Binder variants against a bacterial YdhG-like protein

The target was a bacterial YdhG-like domain-containing protein.

Target sequence: MEERKQIFYQIKSLMKKYEPSLVARSDFDSRYELWSEKEIEIDGRKRKEFYFAGLIIQSNYVGFYFMPIYTDASLKDIFESELLSTLKGKSCFHIKKLDKKLLTQIKKSLEIGFKLYKKRGWV

Starting minibinder sequence: QSLAQKLREKYEDAFFDLAEEFSEAVSRNSEKMSPEQKRKAREIFDQMFNIFFEMQRVFDELEEAEQ

Predicted starting complex, target first:
């Protein structure tokens, strides 16, 4: 638990800089989630509430749920191998250990994902 | 690809589709909804995500059993 709390807060510190452009809809000791609440129109239909990323403390890892890679699988071609090796399913990196190299890759992934959301007009 | 991985991907797709459809339905009807109905819709949406994260725990357990 203590190591997972450290992992959680290290990643959360990177994510905090995207507030208030992204809104923290969950923000407590085991869960931190960022959403865009920008309302847009796609094909004549209104959309709002775009999940961006979340941190969930799980039994054996910190789940870093990252919607940009779910919505654009081509990000697998540009993200680095240490981060990609933790990916389970299409959307969640299972972070069991966090060193400086992996933290830097997570920081880059957040920058890339946020730029993608801005390009789409989702934030 | 393991069974746990296949189920994880299948239910990620199903869940995000459902969440999008619910959000759009609420948005389309928001002008006709009372403040209480809007509050209830938000609560339901939050509960949908809680259920999704609980499902991920089930898939984690299945993955461990496969090893």
């Amino acid at each position: 638990m203590e190591e997972r709390k450290q992992i959680f807060y290290q990643i959360k510190s990177l994510m905090k800089k995207y507030e208030p452009s992204l809104v923290a809809r969950s923000d407590f000791d085991s869960r931190y989630e960022l959403w865009s609440e920008k309302e847009i129109e796609i094909d004549g239909r209104k959309r709002k509430e775009f999940y961006f990323a979340g941190l969930i403390i799980q039994s054996n890892y910190v789940g870093f749920y990252f919607m940009p890679i779910y919505t654009d699988a081509s990000l697998k071609d540009i993200f680095e191998s240490e981060l990609l090796s933790t990916l389970k399913g299409k959307s969640c990196f299972h972070i069991k250990k966090l060193d400086k190299k992996l933290l830097t890759q997570i920081k880059k992934s957040l920058e890339i994902g946020f730029k993608l959301y801005k390009k789409r007009g989702w934030v | 690809q393991s069974l746990a991985q296949k189920l994880r991907e299948k239910y990620e797709d199903a869940f995000f589709d459902l969440a999008e459809e619910f959000s759009e339905a609420v948005s389309r009807n928001s002008e006709k909804m009372s403040p209480e109905q809007k509050r209830k819709a938000r609560e339901i949406f939050d509960q949908m995500f809680n259920i999704f994260f609980e499902m991920q725990r089930v898939f984690d357990e299945l993955e461990e059993a496969e090893q």

All complexes were modelled, and every binding outcome is a prediction rather than a measurement.

1. S27H was predicted to bind better than the starting design. In binder helix 1, S27 had only grazed target E39 and K46, whereas histidine hydrogen-bonded to E39 and rested against E39, K46 and K48. Binder S23 also traded its hydrogen bond to the target K48 backbone for one to E49. The larger side chain probably filled space that serine left open. This mutant became the working design.

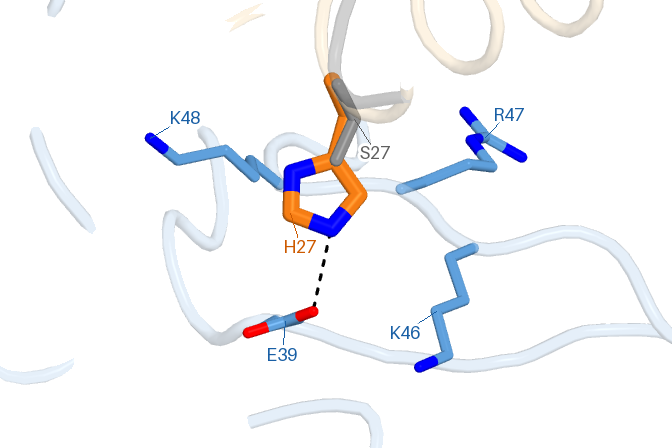
S27H near target E39, K46, R47 and K48, with the old side chain gray, the new one orange and target residues blue. The close-ups each come from a single predicted structure, whose polar contacts are dashed; some don't hold up in repeat predictions, and the text doesn't count them.

2. D13L/F45W made predicted binding much weaker than for the working design. In helix 1, leucine lay against target Y70 and K90 but could not replace aspartate's hydrogen bond to Y70 or its salt bridge to K90. In helix 2, tryptophan kept phenylalanine's contacts with target W35 and E49 and added R25. The lost polar bonds are a plausible cause, though neither change was tested alone.

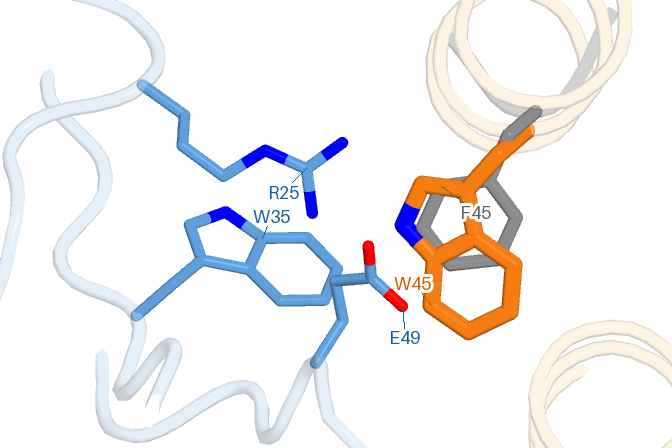
F45W beside target R25, W35 and E49.

3. E24D/F53G was predicted to bind far worse. Binder F53, in helix 2, had nestled among target R31, E33, I56 and Y65, while glycine merely brushed Q58. The shorter acid at binder position 24 still met target R45 and hydrogen-bonded to the K46 backbone. Removing the ring was probably the greater cost, since glycine leaves a gap and also tends to destabilize helices.

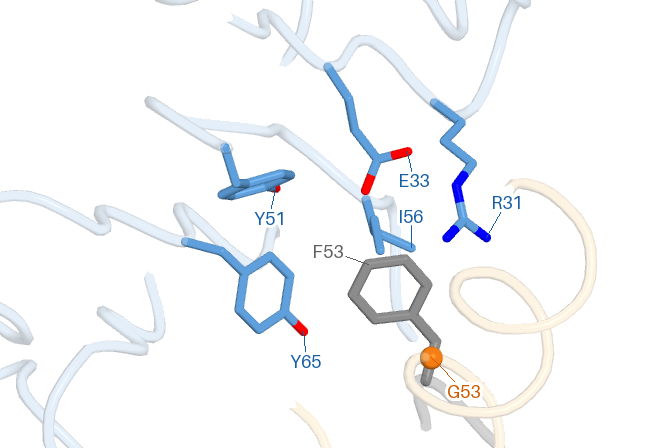
F53G with target R31, E33, Y51, I56 and Y65.

4. With E63R, predicted binding was much weaker. E63, near the end of binder helix 2, had formed a salt bridge with target K88. The mutant docked differently, with its arginine just reaching target S30. Reversing the charge presumably turned attraction to the lysine into repulsion.

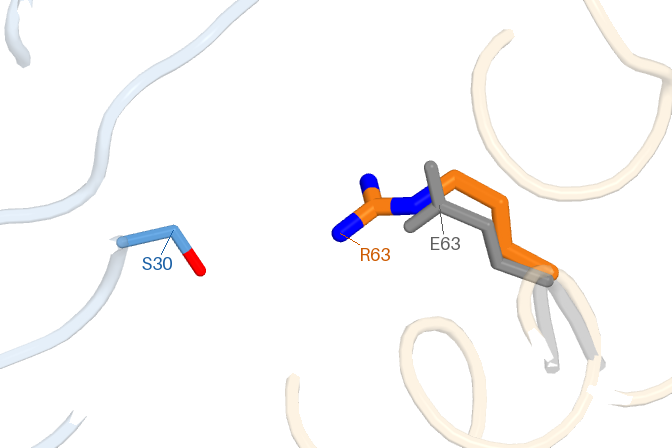
E63R near target S30, with the old binder laid onto the new pose.

5. The E12D/E20R/F53T mutant was predicted to bind far worse. It had no reliable placement on the target, so only the old contacts offered clues. Binder E12, in helix 1, had hydrogen-bonded to target S91 and the backbone of K90 and S91, which a shorter acid might not reach. E20R put a positive charge where an acid had paired with target R45, and F53T removed a broadly packed ring.

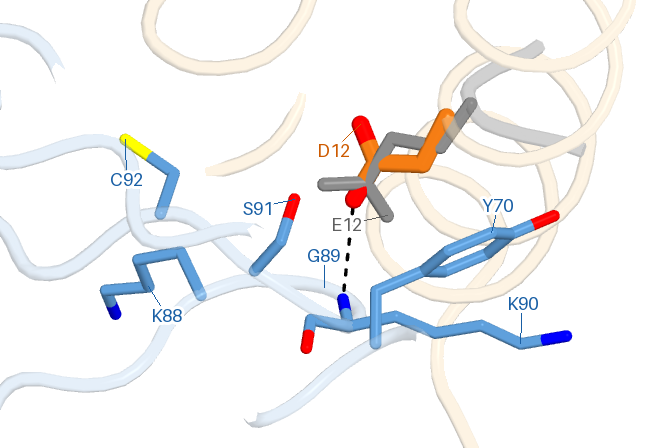
E12D beside target Y70 and the K88 to C92 segment.

6. D13Y/F49V gave weaker predicted binding. Tyrosine gave up aspartate's bonds to target Y70 and K90, instead contacting Y51, M67 and Y70 and hydrogen-bonding to S91. Binder F16 shifted from target Y70 toward W35 and Y51. In helix 2, F49 had touched both target W35 and Y51, but valine reached only W35. The added contacts apparently did not make up for those lost.

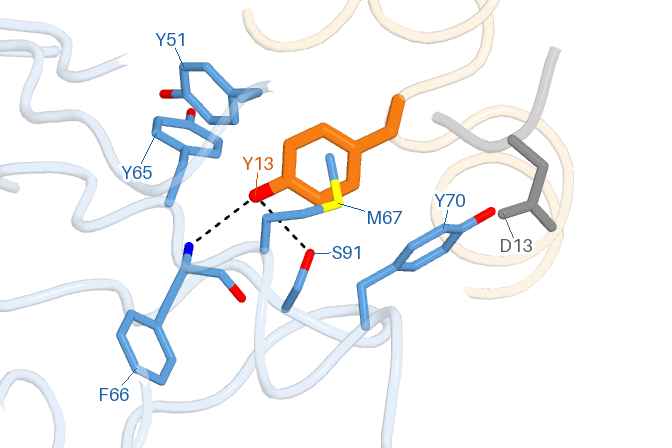
D13Y among target Y51, M67, Y70 and S91, with the old binder laid onto the new pose.

7. For R8T/E12Q/N50E, predicted binding was far weaker, and the modelled arrangement was uncertain. Binder R8 had leaned on target K88 and G89, and binder N50 had hydrogen-bonded to target R31. Glutamine preserved the length of E12 but not its charge, which may matter for accepting hydrogen bonds from the target backbone. The separate effects could not be distinguished.

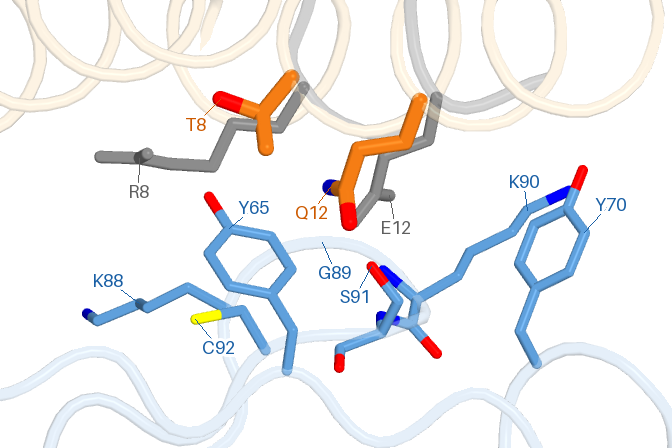
E12Q and R8T near target K88 to C92, with the mutant laid onto the earlier pose.

8. F45H/F49R/N50S was predicted to bind much worse and yielded no dependable complex. Binder F45 and F49, a turn apart on helix 2, had both pressed against target W35. More polar replacements probably suited that aromatic surface poorly, and serine may have been too short to keep the hydrogen bond to target R31.

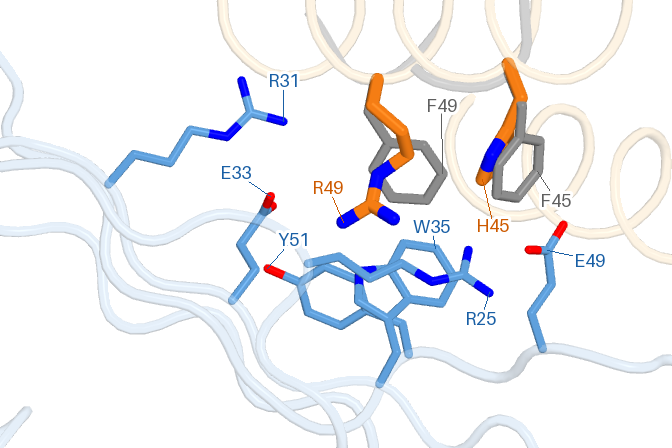
F49R and F45H near target W35, E49 and Y51, with the mutant laid onto the earlier pose.

9. F16L/F45Y/F49E led to far weaker predicted binding, with the binder's position unresolved. F16, in helix 1, had sat against target M67 and Y70, and leucine lacks its flat ring. F45Y added a hydroxyl, while F49E placed an acid where a ring had met target W35 and Y51. Burying that charge would probably be costly, although any of the changes could have contributed.

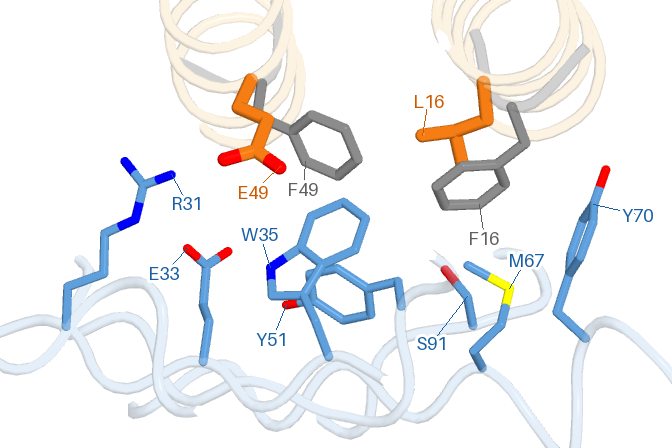
F49E and F16L near target W35, Y51, M67 and Y70, with the mutant laid onto the earlier pose.

10. E12S/E20Y was predicted to bind far worse, and its new contacts could not be trusted. Serine was probably too short to reproduce glutamate's hydrogen bonds at target K90 and S91. Tyrosine replaced an acid that had complemented target R45 and R47 with a bulky, neutral ring.

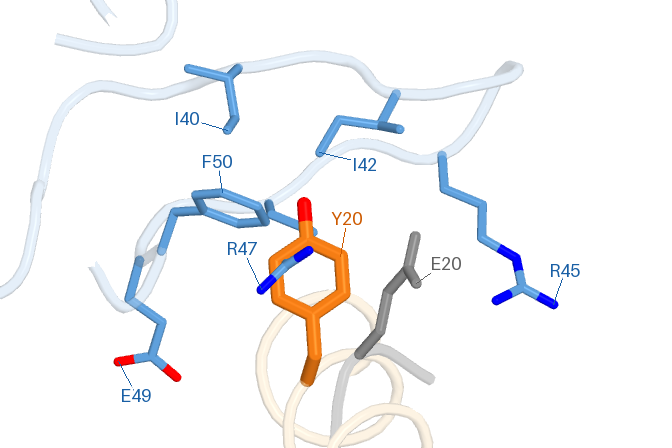
E20Y near target R45, R47 and E49, with the mutant laid onto the earlier pose.

11. With E12A/F45Y, predicted binding was much weaker, and no clear docking emerged. Alanine has no side-chain oxygen to accept the hydrogen bonds made by binder E12, a likely reason for the loss. The added hydroxyl near target W35 and E49 could not be judged separately.

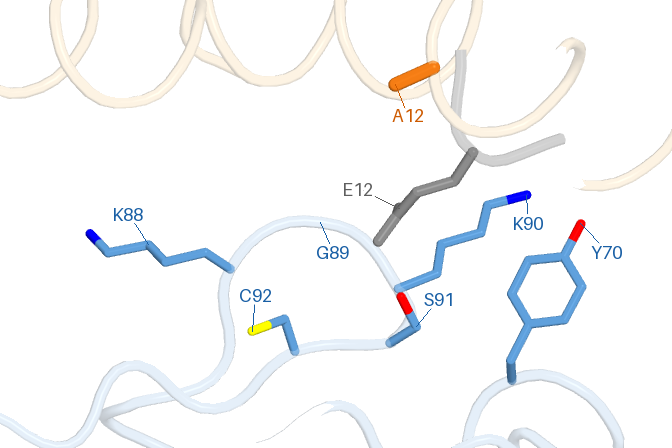
E12A near target G89, K90 and S91, with the mutant laid onto the earlier pose.

12. F52I was predicted to bind far worse and left the binder without a reliable placement. In the working design, this helix 2 residue only skimmed target Y65, so its target contacts did not explain the size of the effect. The ring may have supported the binder's own fold.

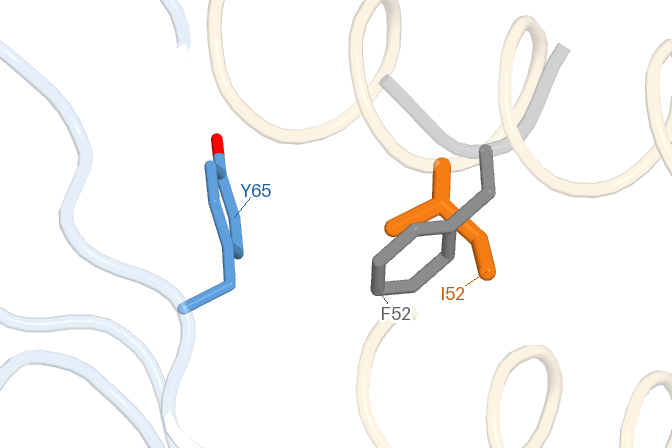
F52I beside target Y65.

13. E21D/F49W gave stronger predicted binding. In helix 1, aspartate kept the salt bridge to target R45 but lost glutamate's packing against it. Tryptophan met the same target residues as phenylalanine, W35 and Y51, and its broader ring may have covered them more fully. With no new partners to explain the gain, neither change could be credited alone. Both were carried into the working design.

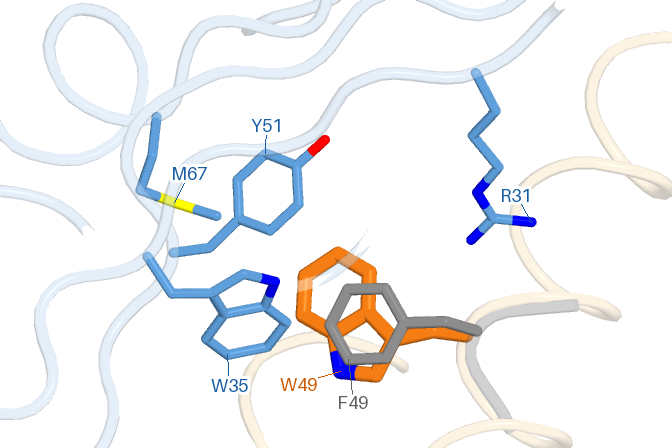
F49W with target R31, W35, Y51 and M67.

14. E12D/E24K/E63I was predicted to bind far worse than the updated working design, and its binding arrangement was unclear. It shortened the acid at target K90 and S91, put a lysine where glutamate had touched target R45, and removed the acid paired with target K88. Together these probably made a poorer match for the positively charged surface.

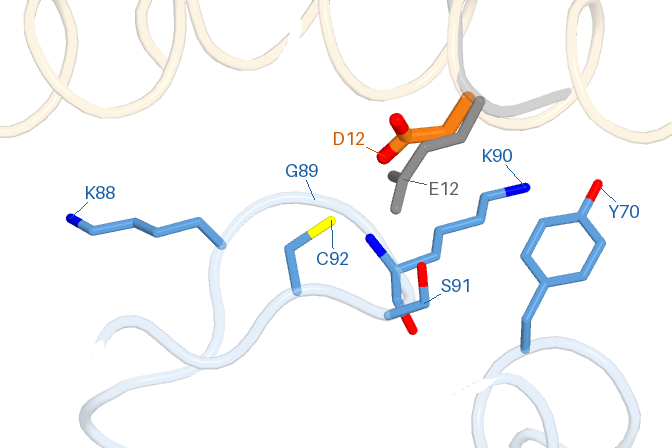
E12D near target K88 to C92, with the mutant laid onto the earlier pose.

15. The Q5N/E20D/H27V mutant, altered only in helix 1, was predicted to bind better. Asparagine kept the hydrogen bond to the target G89 backbone. Binder E20 had by then formed a salt bridge only with target R47, whereas D20 bridged both R45 and R47. Valine lost histidine's contact with target E39 but lay along K46, R47 and K48, and the backbone of binder E24 gained a hydrogen bond to that of target K46. A closer fit to this basic stretch may explain the gain. The working design took on all three changes.

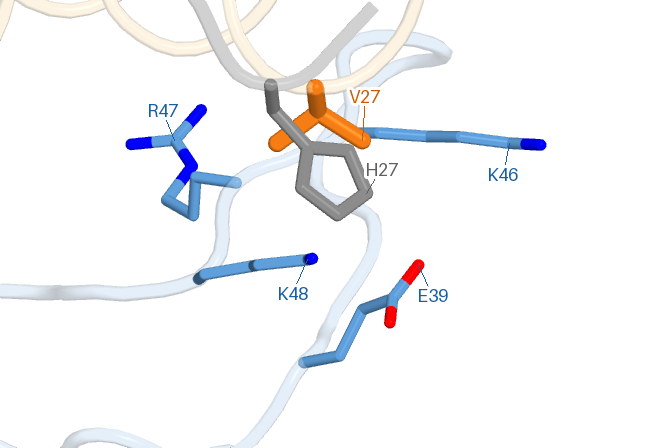
H27V beside target E39, K46, R47 and K48.

16. E63R, made on this working design, gave far weaker predicted binding. The salt bridge to target K88 disappeared, the binder sat differently, and the arginine found no lasting partner. Together with mutant 4, this suggested that the position favored a negative charge in both backgrounds.

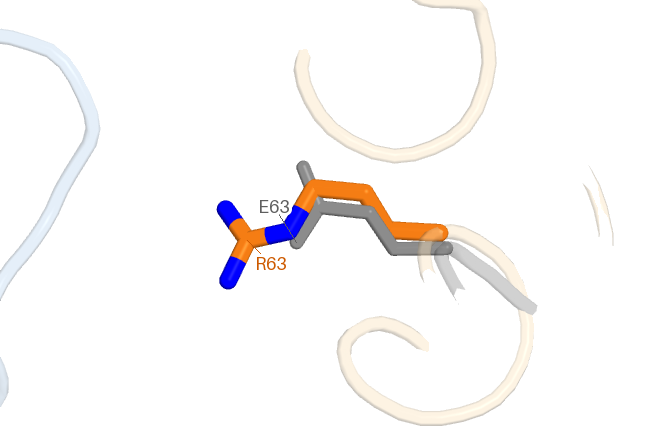
E63R with the old binder laid onto the new pose and no target residue close enough to draw.

17. E12T/F16I/D21Q was predicted to bind much worse, and the binder changed position. Threonine had left the target G89 to S91 site and only grazed Q58, Y61 and Y65. Isoleucine met target Y65 and C92 instead of M67 and Y70, while glutamine lost the salt bridge to target R45. Weakening several helix 1 attachments at once probably allowed the shift.

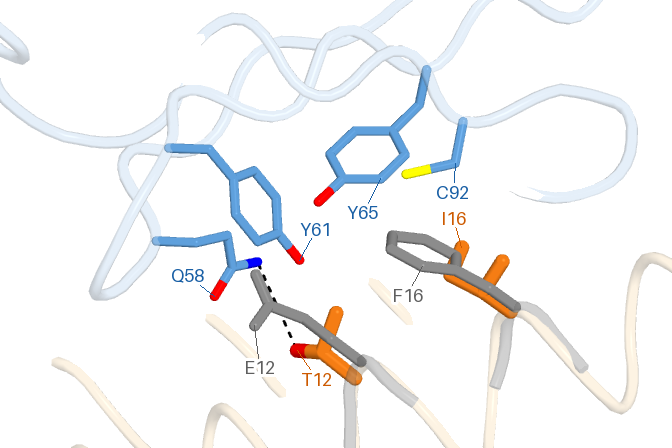
E12T and F16I near target Q58, Y61, Y65 and C92, with the old binder laid onto the new pose.

The best design overall was mutant 15, which carried Q5N/E20D/E21D/S27V/F49W relative to the start and was predicted to bind far better than it.

Final sequence: QSLANKLREKYEDAFFDLADDFSEAVVRNSEKMSPEQKRKAREIFDQMWNIFFEMQRVFDELEEAEQ

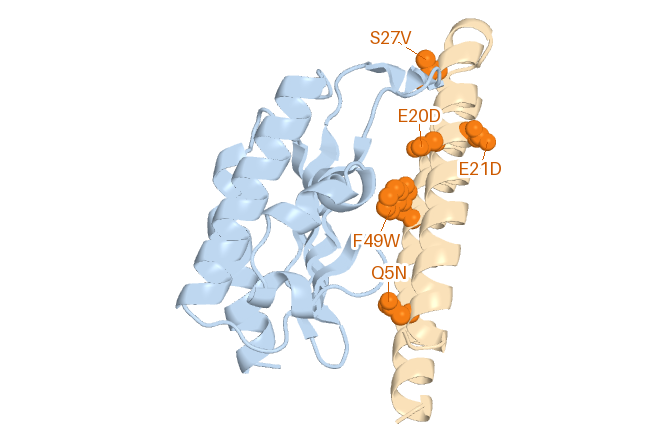
The whole final complex, with the target pale blue, the binder pale orange and side chains that differ from the start as orange spheres.

The predictions favored a binder with acids facing the target's basic residues: E12 at the backbone of target K90 and S91, D13 at Y70 and K90, D20 at R45 and R47, D21 at R45, and E63 at K88. They also favored an aromatic center, with binder F16 on target M67 and Y70, F45 and W49 on W35, and F53 among Y51, I56 and Y65. At binder position 27, the preferred designs had histidine or valine lying against the target K46 to K48 stretch.

The clearest changes to avoid, each tested alone, were a positive arginine at binder position 63 and isoleucine in place of F52. Every mutant that replaced E12, or removed the ring at binder position 16, 49 or 53, was also predicted to bind worse, though those changes always came with others.